# Reshaping a minibinder for a Cytophagales response regulator

Our target is a response regulator from Cytophagales, possibly just one domain of the protein. The site is a mostly helical surface where acidic side chains lie beside hydrophobic and aromatic ones.

Here is the target: METQFTNSESRPTVLLVDDDEEDRMLMRMALESMEMSVPVQEFESGEKLLSFLHQETNGSSTAALNSWIVILDKYMPGMSGFDTLQQIKENPLWQRIPIVLFVNTQNQGEMELCVDLGATVCISKPLYFEEIKELMRQVYQHWLAQTSATSAQNLPIQ

And here is our starting binder, 84 residues long: MSKIEKLKRKVVKLRALALEAAKQLAERGEAYGEEAIEELGKNIDYESPNFEEEAKEIIKKFKEVVDKSGNENLKKRFEKLLKQ

The predicted pose of the binder on its target:
């Protein structure tokens, strides 16, 4: 019998999905700068994220209790962030995973699709490191309460 | 995209490479790496009226950190971004 270490006392794992290595590095470094240890896994494509989710939820119903936060870029070659979001939301085991999707908020069509596909947050990717740090702090602290005893609050950046 | 906006994006991405280099130096126990993490993590005034000139000096600092790391992959990626 294997005990999950991702119970109500565990910290959620941030899943960073972006084909741009430098943008992933900035987001990882922003998470590392937080005053607490934040578990992070990086994926260079939607396909690799989906493979990870399949592996983690295969074979055991209790494995689906992992607490994840997905931070997803829309602009990836091949499988886009929209395609990835859609596949996550179509899977009953994954559809409750909170997803921050980076889109061009000046593009009405992208915003409408992001909302229609069920992203938890639709926002422009911050350009500057200080803004990335603030975003990561807000996202993580908001959803940390969801995996402990405190009810989730509205995400303040929405 | 304007010339200045392209420069801002370049500085952001070059900084990411320099911070990764600094992290690798720090993981090897080098005090320079820890100092570089702190220095390169400081806020950059992208809206400074002198940003184009200031960026030249900032990029020089990034390049120094990447070069000291001895990581050829980071050096190649840095040079590629710089030329874009």
């Amino acid at each position: 019998m294997e005990t999950q270490f991702t119970n109500s006392e565990s910290r959620p794992t941030v899943l960073l999905v972006d084909d741009d290595e430098e943008d992933r590095m900035l987001m990882r470094m922003a998470l590392e700068s937080m005053e607490m240890s934040v578990p992070v896994q990086e994926f260079e494509s939607g396909e690799k994220l989906l493979s990870f989710l399949h592996q983690e939820t295969n074979g055991s119903s209790t494995a689906a209790l992992n607490s994840w936060i997905v931070i997803l870029d829309k602009y990836m070659p091949g499988m886009s962030g929209f395609d990835t979001l859609q596949q996550i939301k179509e899977n009953p085991l994954w559809q409750r995973i909170p997803i921050v999707l980076f889109v061009n908020t000046q593009n009405q069509g992208e915003m409408e699709l992001c909302v229609d596909l069920g992203a938890t947050v639709c926002i422009s990717k911050p350009l500057y490191f200080e803004e990335i740090k603030e975003l990561m702090r807000q996202v993580y602290q908001h959803w940390l309460a969801q995996t402990s005893a405190t009810s989730a609050q509205n995400l303040p950046i929405q | 995209m304007s010339k200045i906006e392209k420069l801002k994006r370049k500085v952001v991405k070059l900084r990411a490479l320099a911070l990764e280099a600094a992290k690798q130096l720090a993981e090897r126990g080098e005090a320079y790496g820890e100092e570089a993490i702190e220095e390169l993590g400081k806020n950059i005034d992208y809206e400074s009226p002198n940003f184009e000139e200031e960026a030249k000096e900032i990029i020089k600092k990034f390049k120094e950190v990447v070069d000291k790391s001895g990581n050829e992959n980071l050096k190649k990626r840095f040079e590629k971004l710089l030329k874009q």

Every structure and every shift in binding you will meet is computed, and none has been confirmed by measurement. A script picks the changes, always applying them to the best design so far, which we call the parent sequence.

## L17F and E20V

We begin on the binder's first helix, where Leu17 grazes target Glu22 and Glu20 grazes target Met29. This design is predicted to bind more weakly than the parent sequence, so we set it aside. It has no reliable docked position, and such faint original contacts don't explain why.

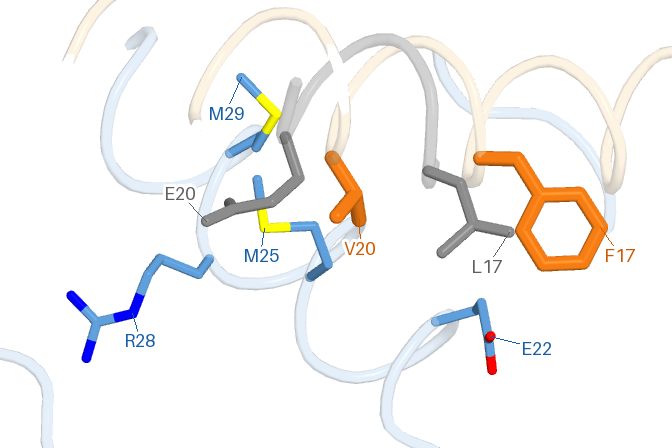
L17F and E20V near target Glu22, Met25, Arg28 and Met29, with old side chains gray, new ones orange and target residues blue. Each close-up shows one of several predicted models, with close polar atoms joined by dashes; a bond that most other predictions lack is treated as absent in the text.

## E47R and L81I

The binder's loop residue Glu47 hydrogen-bonds to target Tyr128, while Leu81, on its fourth helix, rests against target Glu22. Bearing these changes, the binder is predicted to hold the target less strongly, and we drop them. Its placement is uncertain. Arginine may forfeit the hydrogen bond, or branched isoleucine may suit the helix less well.

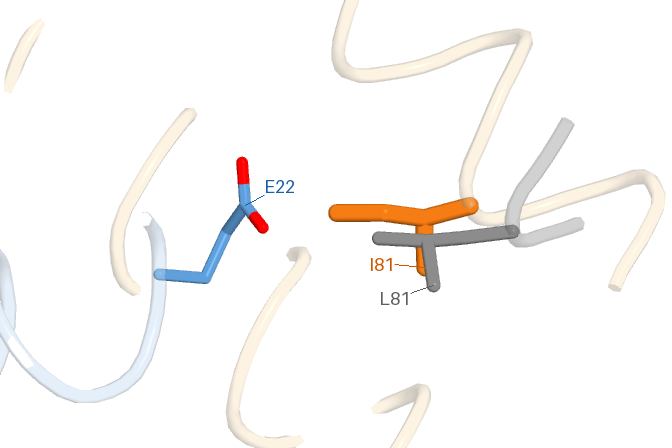
L81I beside target Glu22.

## R9D, K23R, Y46F and E47K

On the first helix, Arg9 leans on target Leu127 and Lys23 forms a salt bridge with target Glu32. In the loop, Tyr46 and Glu47 both meet target Tyr128. Benchmarked against the parent sequence, this design ranks lower for predicted binding and is discarded. No dependable complex emerges. One suspect is the new Asp9, which brings negative charge toward an acidic surface.

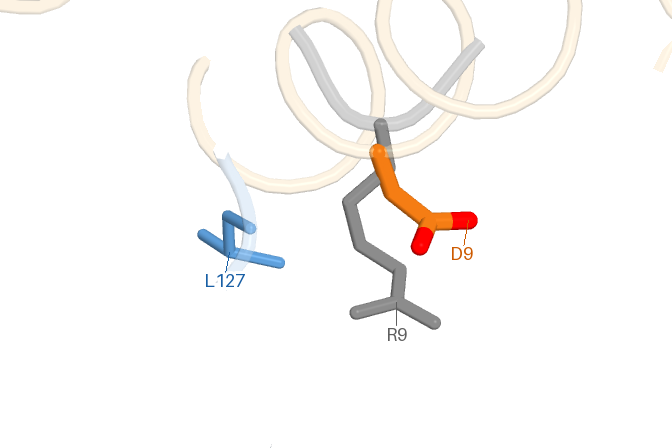
R9D beside target Leu127.

## K8H, R15Y, L19F and L81F

The binder's Lys8 brushes target Leu127 and Tyr128, and Arg15 has no lasting partner. Leu19 touches target Met29, and Leu81 target Glu22. With these changes in place, the binder appears in the model to outbind the parent sequence, and replaces it.

His8 now lies against target Tyr128 and hydrogen-bonds to it, although Glu47 loses its own bond there. Tyr15 reaches target Met29 and Phe129, and both phenylalanines keep the leucines' partners. Added aromatic packing plausibly helps, but no single change can claim the credit.

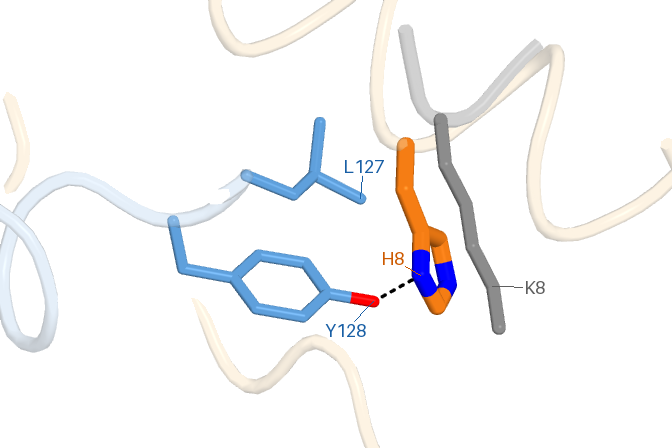
K8H beside target Leu127 and Tyr128.

## K76E and F81L

On the fourth helix, Lys76 makes no sustained target contact, and Phe81 sits against target Glu22. One would expect this design to bind far more tightly than the parent sequence, so both changes carry forward. Yet Glu76 still has no steady partner, and Leu81 meets the same glutamate. The contacts leave this large gain unexplained.

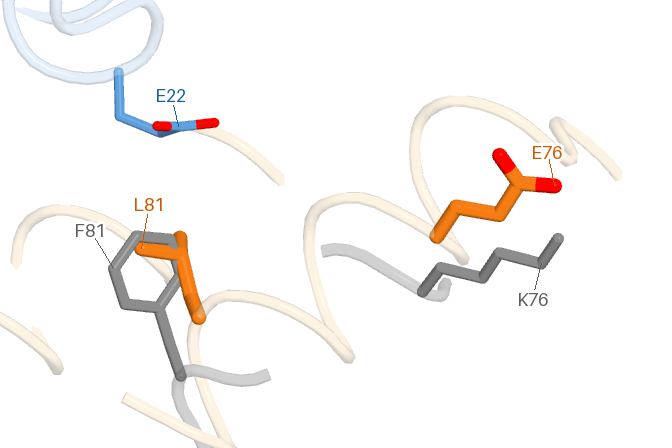
F81L and K76E, with target Glu22.

## K13R, F19Y and Y46K

The binder's Lys13 pairs with target Asp20 and rests on Glu22. Phe19 touches target Met29, and Tyr46 target Tyr128. Against the target, this design performs worse in prediction than the parent sequence, which stays.

Arg13 extends its salt bridges to target Glu22 and Asp23, Tyr19 keeps its partner, and the binder's Ile44 and Asp45 gain contacts. But Lys46 lets go of target Tyr128, and His8 loses its hydrogen bond there. Those losses may outweigh the extra charge pairing.

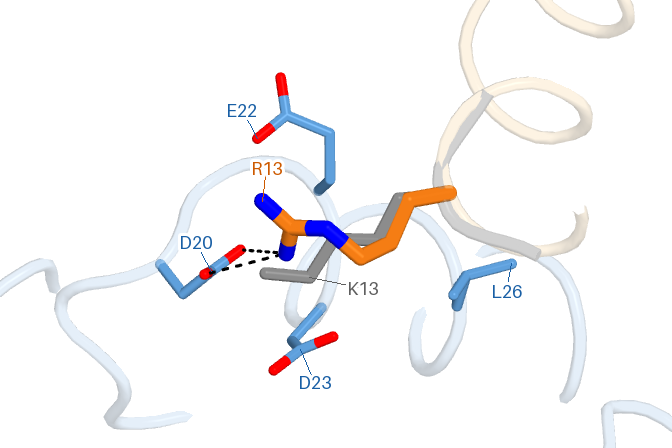
K13R among target Asp20, Glu22, Asp23 and Leu26.

## E5A, E20L, Y46F and R77Q

Here the binder's Glu5 skims target Leu127, Glu20 touches target Met25, Tyr46 meets target Tyr128, and Arg77 forms salt bridges with target Glu21 and Glu22. This design is predicted to bind far more weakly than the parent sequence, and we leave it. It finds no convincing orientation. Neutral glutamine cannot supply Arg77's salt bridges, which may be part of the cost.

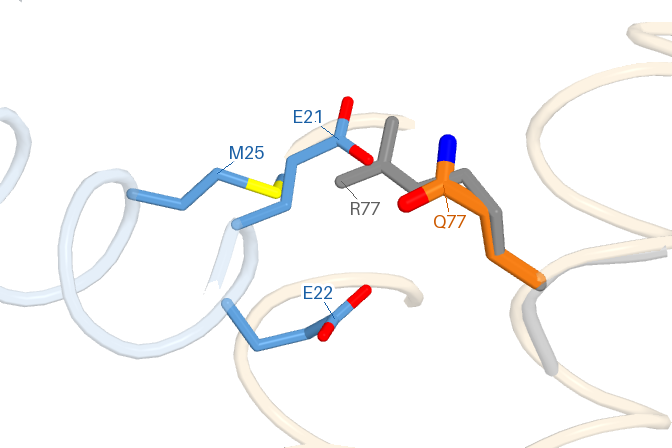
R77Q laid onto the earlier design's pose, near target Glu21, Glu22 and Met25.

## H8K, K13L and L81F

The binder's His8 hydrogen-bonds to target Tyr128, Lys13 pairs with target Asp20, and Leu81 touches target Glu22. Bearing these changes, the binder is predicted to grip the target more strongly, and becomes the parent sequence.

Notice that the binder shifts. Lys8 only grazes target Tyr128, but Leu13 nestles against target Glu22 and Leu26, and Phe81 extends to target Met25. Arg9 leaves target Leu127 and gains a salt bridge with Glu22, while Tyr15 trades target Met29 for a hydrogen bond with Glu130. The likely benefit is a better overall seating, with leucine covering hydrophobic surface and Arg9 answering the acids.

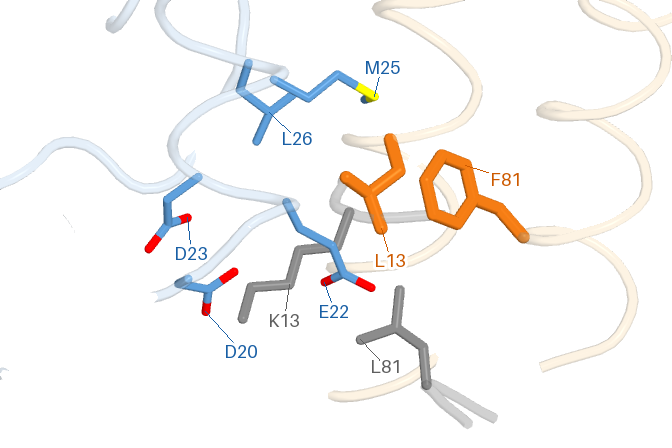
K13L and L81F near target Asp20, Glu22, Asp23, Met25 and Leu26.

## V12P, Y15R and Q84Y

The binder's Val12 sits against target Leu26 and Tyr128, Tyr15 engages target Phe129 and Glu130, and terminal Gln84 brushes target Glu22. Benchmarked against the parent sequence, this design ranks far lower for predicted binding and is dropped. Its docking is unresolved. Proline, lacking a backbone amide hydrogen, probably disrupts the main binding helix.

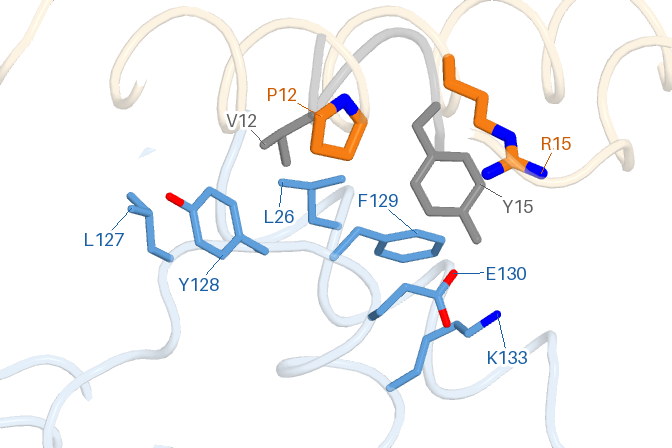
V12P and Y15R near target Leu26, Tyr128, Phe129 and Glu130.

## L13K, Y15L, N73D and F81V

The binder's Leu13 covers target Glu22 and Leu26, Tyr15 meets target Phe129 and Glu130, and Phe81 spans target Glu22 and Met25. Asn73 has no regular partner. With these changes, the binder appears in the model to fall far short of the parent sequence, which we keep.

The binder moves again. Lys13 regains target Asp20 but loses Leu26, and Arg9 gives up salt bridges. Leu15 and Asp73 hold nothing steadily, and Val81 misses target Met25. This looks like an undoing of the previous seating.

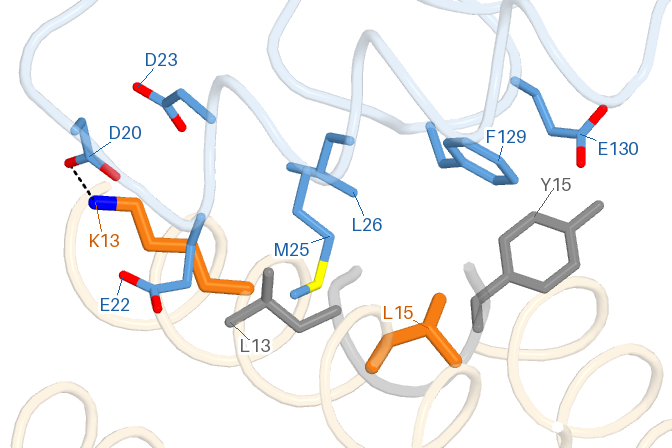
L13K and Y15L near target Asp20, Glu22, Leu26, Phe129 and Glu130.

## L13K, Y15I, K23R and Y46R

Leu13 and Tyr15 start with those same partners. The binder's Lys23 hydrogen-bonds to the backbone of target Glu32 and touches Ser33, while Tyr46 rests on target Tyr128. One would expect this design to bind far more weakly than the parent sequence, so it goes no further. It cannot be placed with confidence, perhaps because hydrophobic and aromatic contacts are stripped away together.

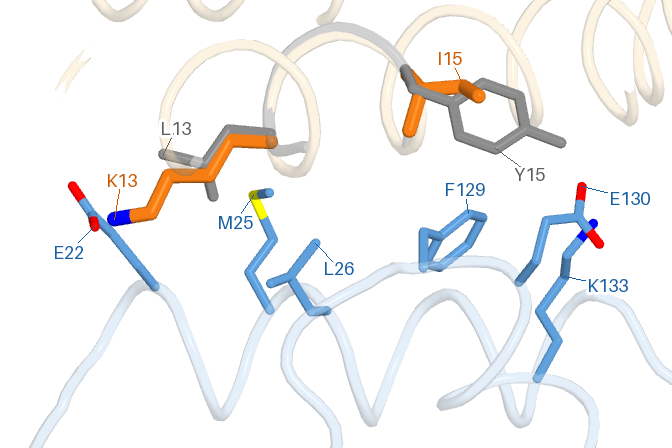
L13K and Y15I laid onto the earlier design's pose, near target Glu22, Leu26, Phe129 and Glu130.

## R9K, K23Y, F81V and Q84S

The binder's Arg9 bridges target Asp20, Glu22 and Asp23, and Lys23 holds the target's Glu32 backbone. Phe81 covers target Glu22 and Met25, with Gln84 just reaching Glu22. Against the target, this design performs far worse in prediction than the parent sequence, and is set aside. No trustworthy arrangement appears. Lysine keeps the charge, but may not span the acids as arginine's broad guanidinium group does.

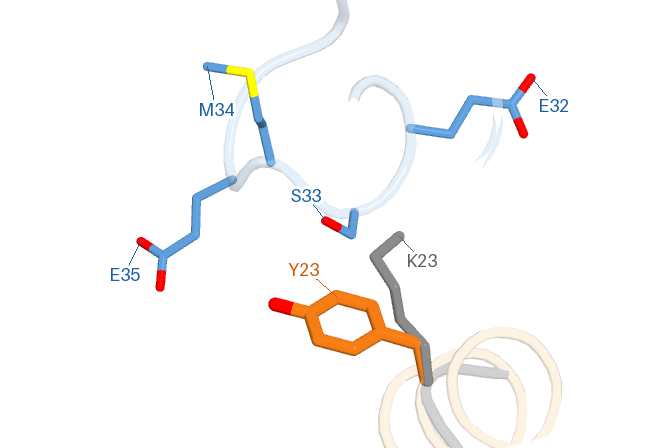
K23Y laid onto the earlier design's pose, near target Glu32, Ser33, Met34 and Glu35.

## G41K and N43T

On the binder's second helix, Gly41 grazes target Glu130, and in the following loop Asn43 has no stable contact. This design is predicted to bind more weakly than the parent sequence, and is not kept. Neither new side chain engages the target steadily. The contacts offer little explanation, though the local backbone might prefer glycine and asparagine.

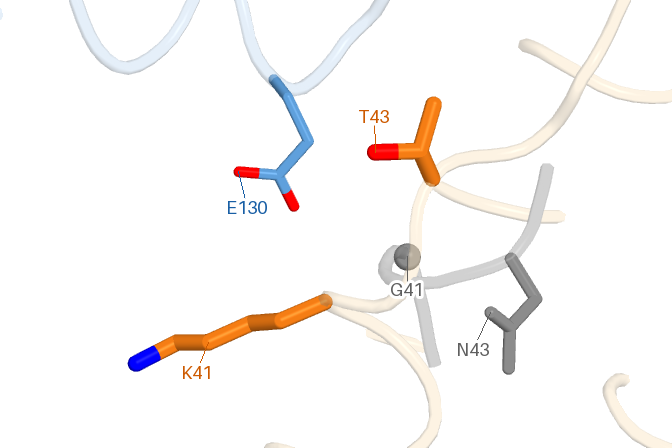
G41K and N43T, with target Glu130.

## Y15W, F19W, E47P and R77V

The binder's Tyr15 meets target Phe129 and Glu130, and Phe19 lies against target Ser33, Phe129 and Lys133. Glu47 again hydrogen-bonds to target Tyr128, while Arg77 now only skims target Met25 and Met29. Bearing these changes, the binder is predicted to hold the target far less strongly, and we drop them. Its position is indeterminate. The tryptophans may be too bulky, and proline cannot reproduce Glu47's side-chain hydrogen bonding.

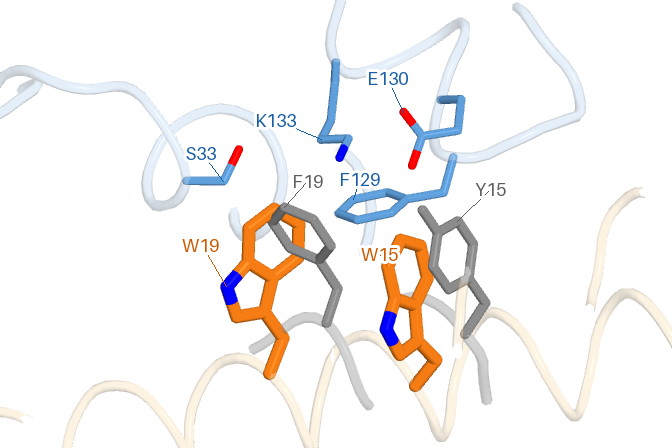
F19W and Y15W near target Ser33, Phe129, Glu130 and Lys133.

## A16Y and Y46V

The binder's Ala16 tucks against target Phe129, and Tyr46 against target Tyr128. Benchmarked against the parent sequence, this design ranks far lower for predicted binding and is discarded. The model settles on no clear complex. Tyrosine may crowd alanine's small space, while valine removes an aromatic contact.

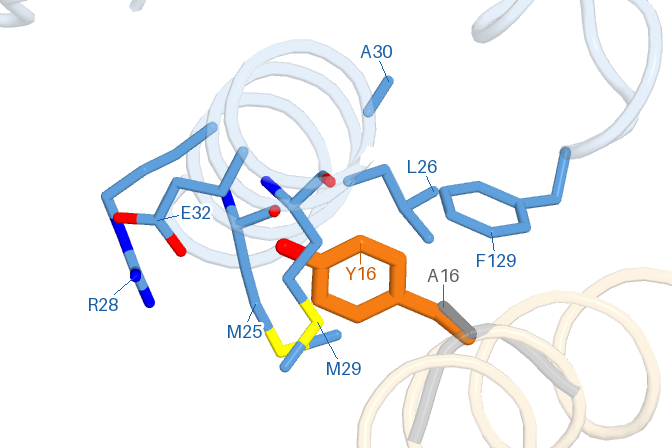
A16Y laid onto the earlier design's pose, near target Leu26, Met29, Ala30 and Phe129.

## What this target wants

Our best design comes from the H8K, K13L and L81F step. Overall it carries K13L, R15Y, L19F, K76E and L81F, with a confidently modelled interface and far stronger predicted binding than the start.

Its sequence is: MSKIEKLKRKVVLLYALAFEAAKQLAERGEAYGEEAIEELGKNIDYESPNFEEEAKEIIKKFKEVVDKSGNENLKERFEKFLKQ

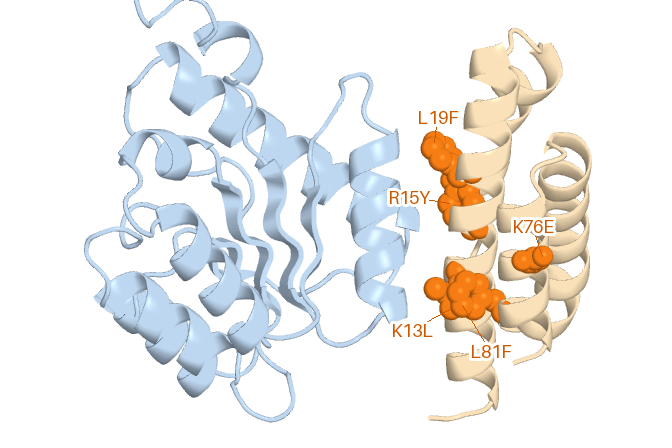
The whole final complex, target pale blue and binder pale orange, with side chains that differ from the start as orange spheres.

Because changes came in groups, our lessons are inferences. The predictions favor an intact first helix, with Arg9 facing the target's acidic Asp20, Glu22 and Asp23. They favor hydrophobic Val12, Leu13 and Leu17 over target Leu26 and Met29, and a small Ala16 with aromatic Tyr15 and Phe19 around target Phe129. Tyr15 also offers a hydrogen bond to target Glu130, and Lys23 one to the target's Glu32 backbone.

Beyond that helix, they favor aromatic Tyr46 and hydrogen-bonding Glu47 at target Tyr128, and a sizeable hydrophobic residue at binder position 81, where leucine and phenylalanine each appear in improved designs. They argue against proline in the binding helix, extra bulk around target Phe129, and trading away packing for more positive charge.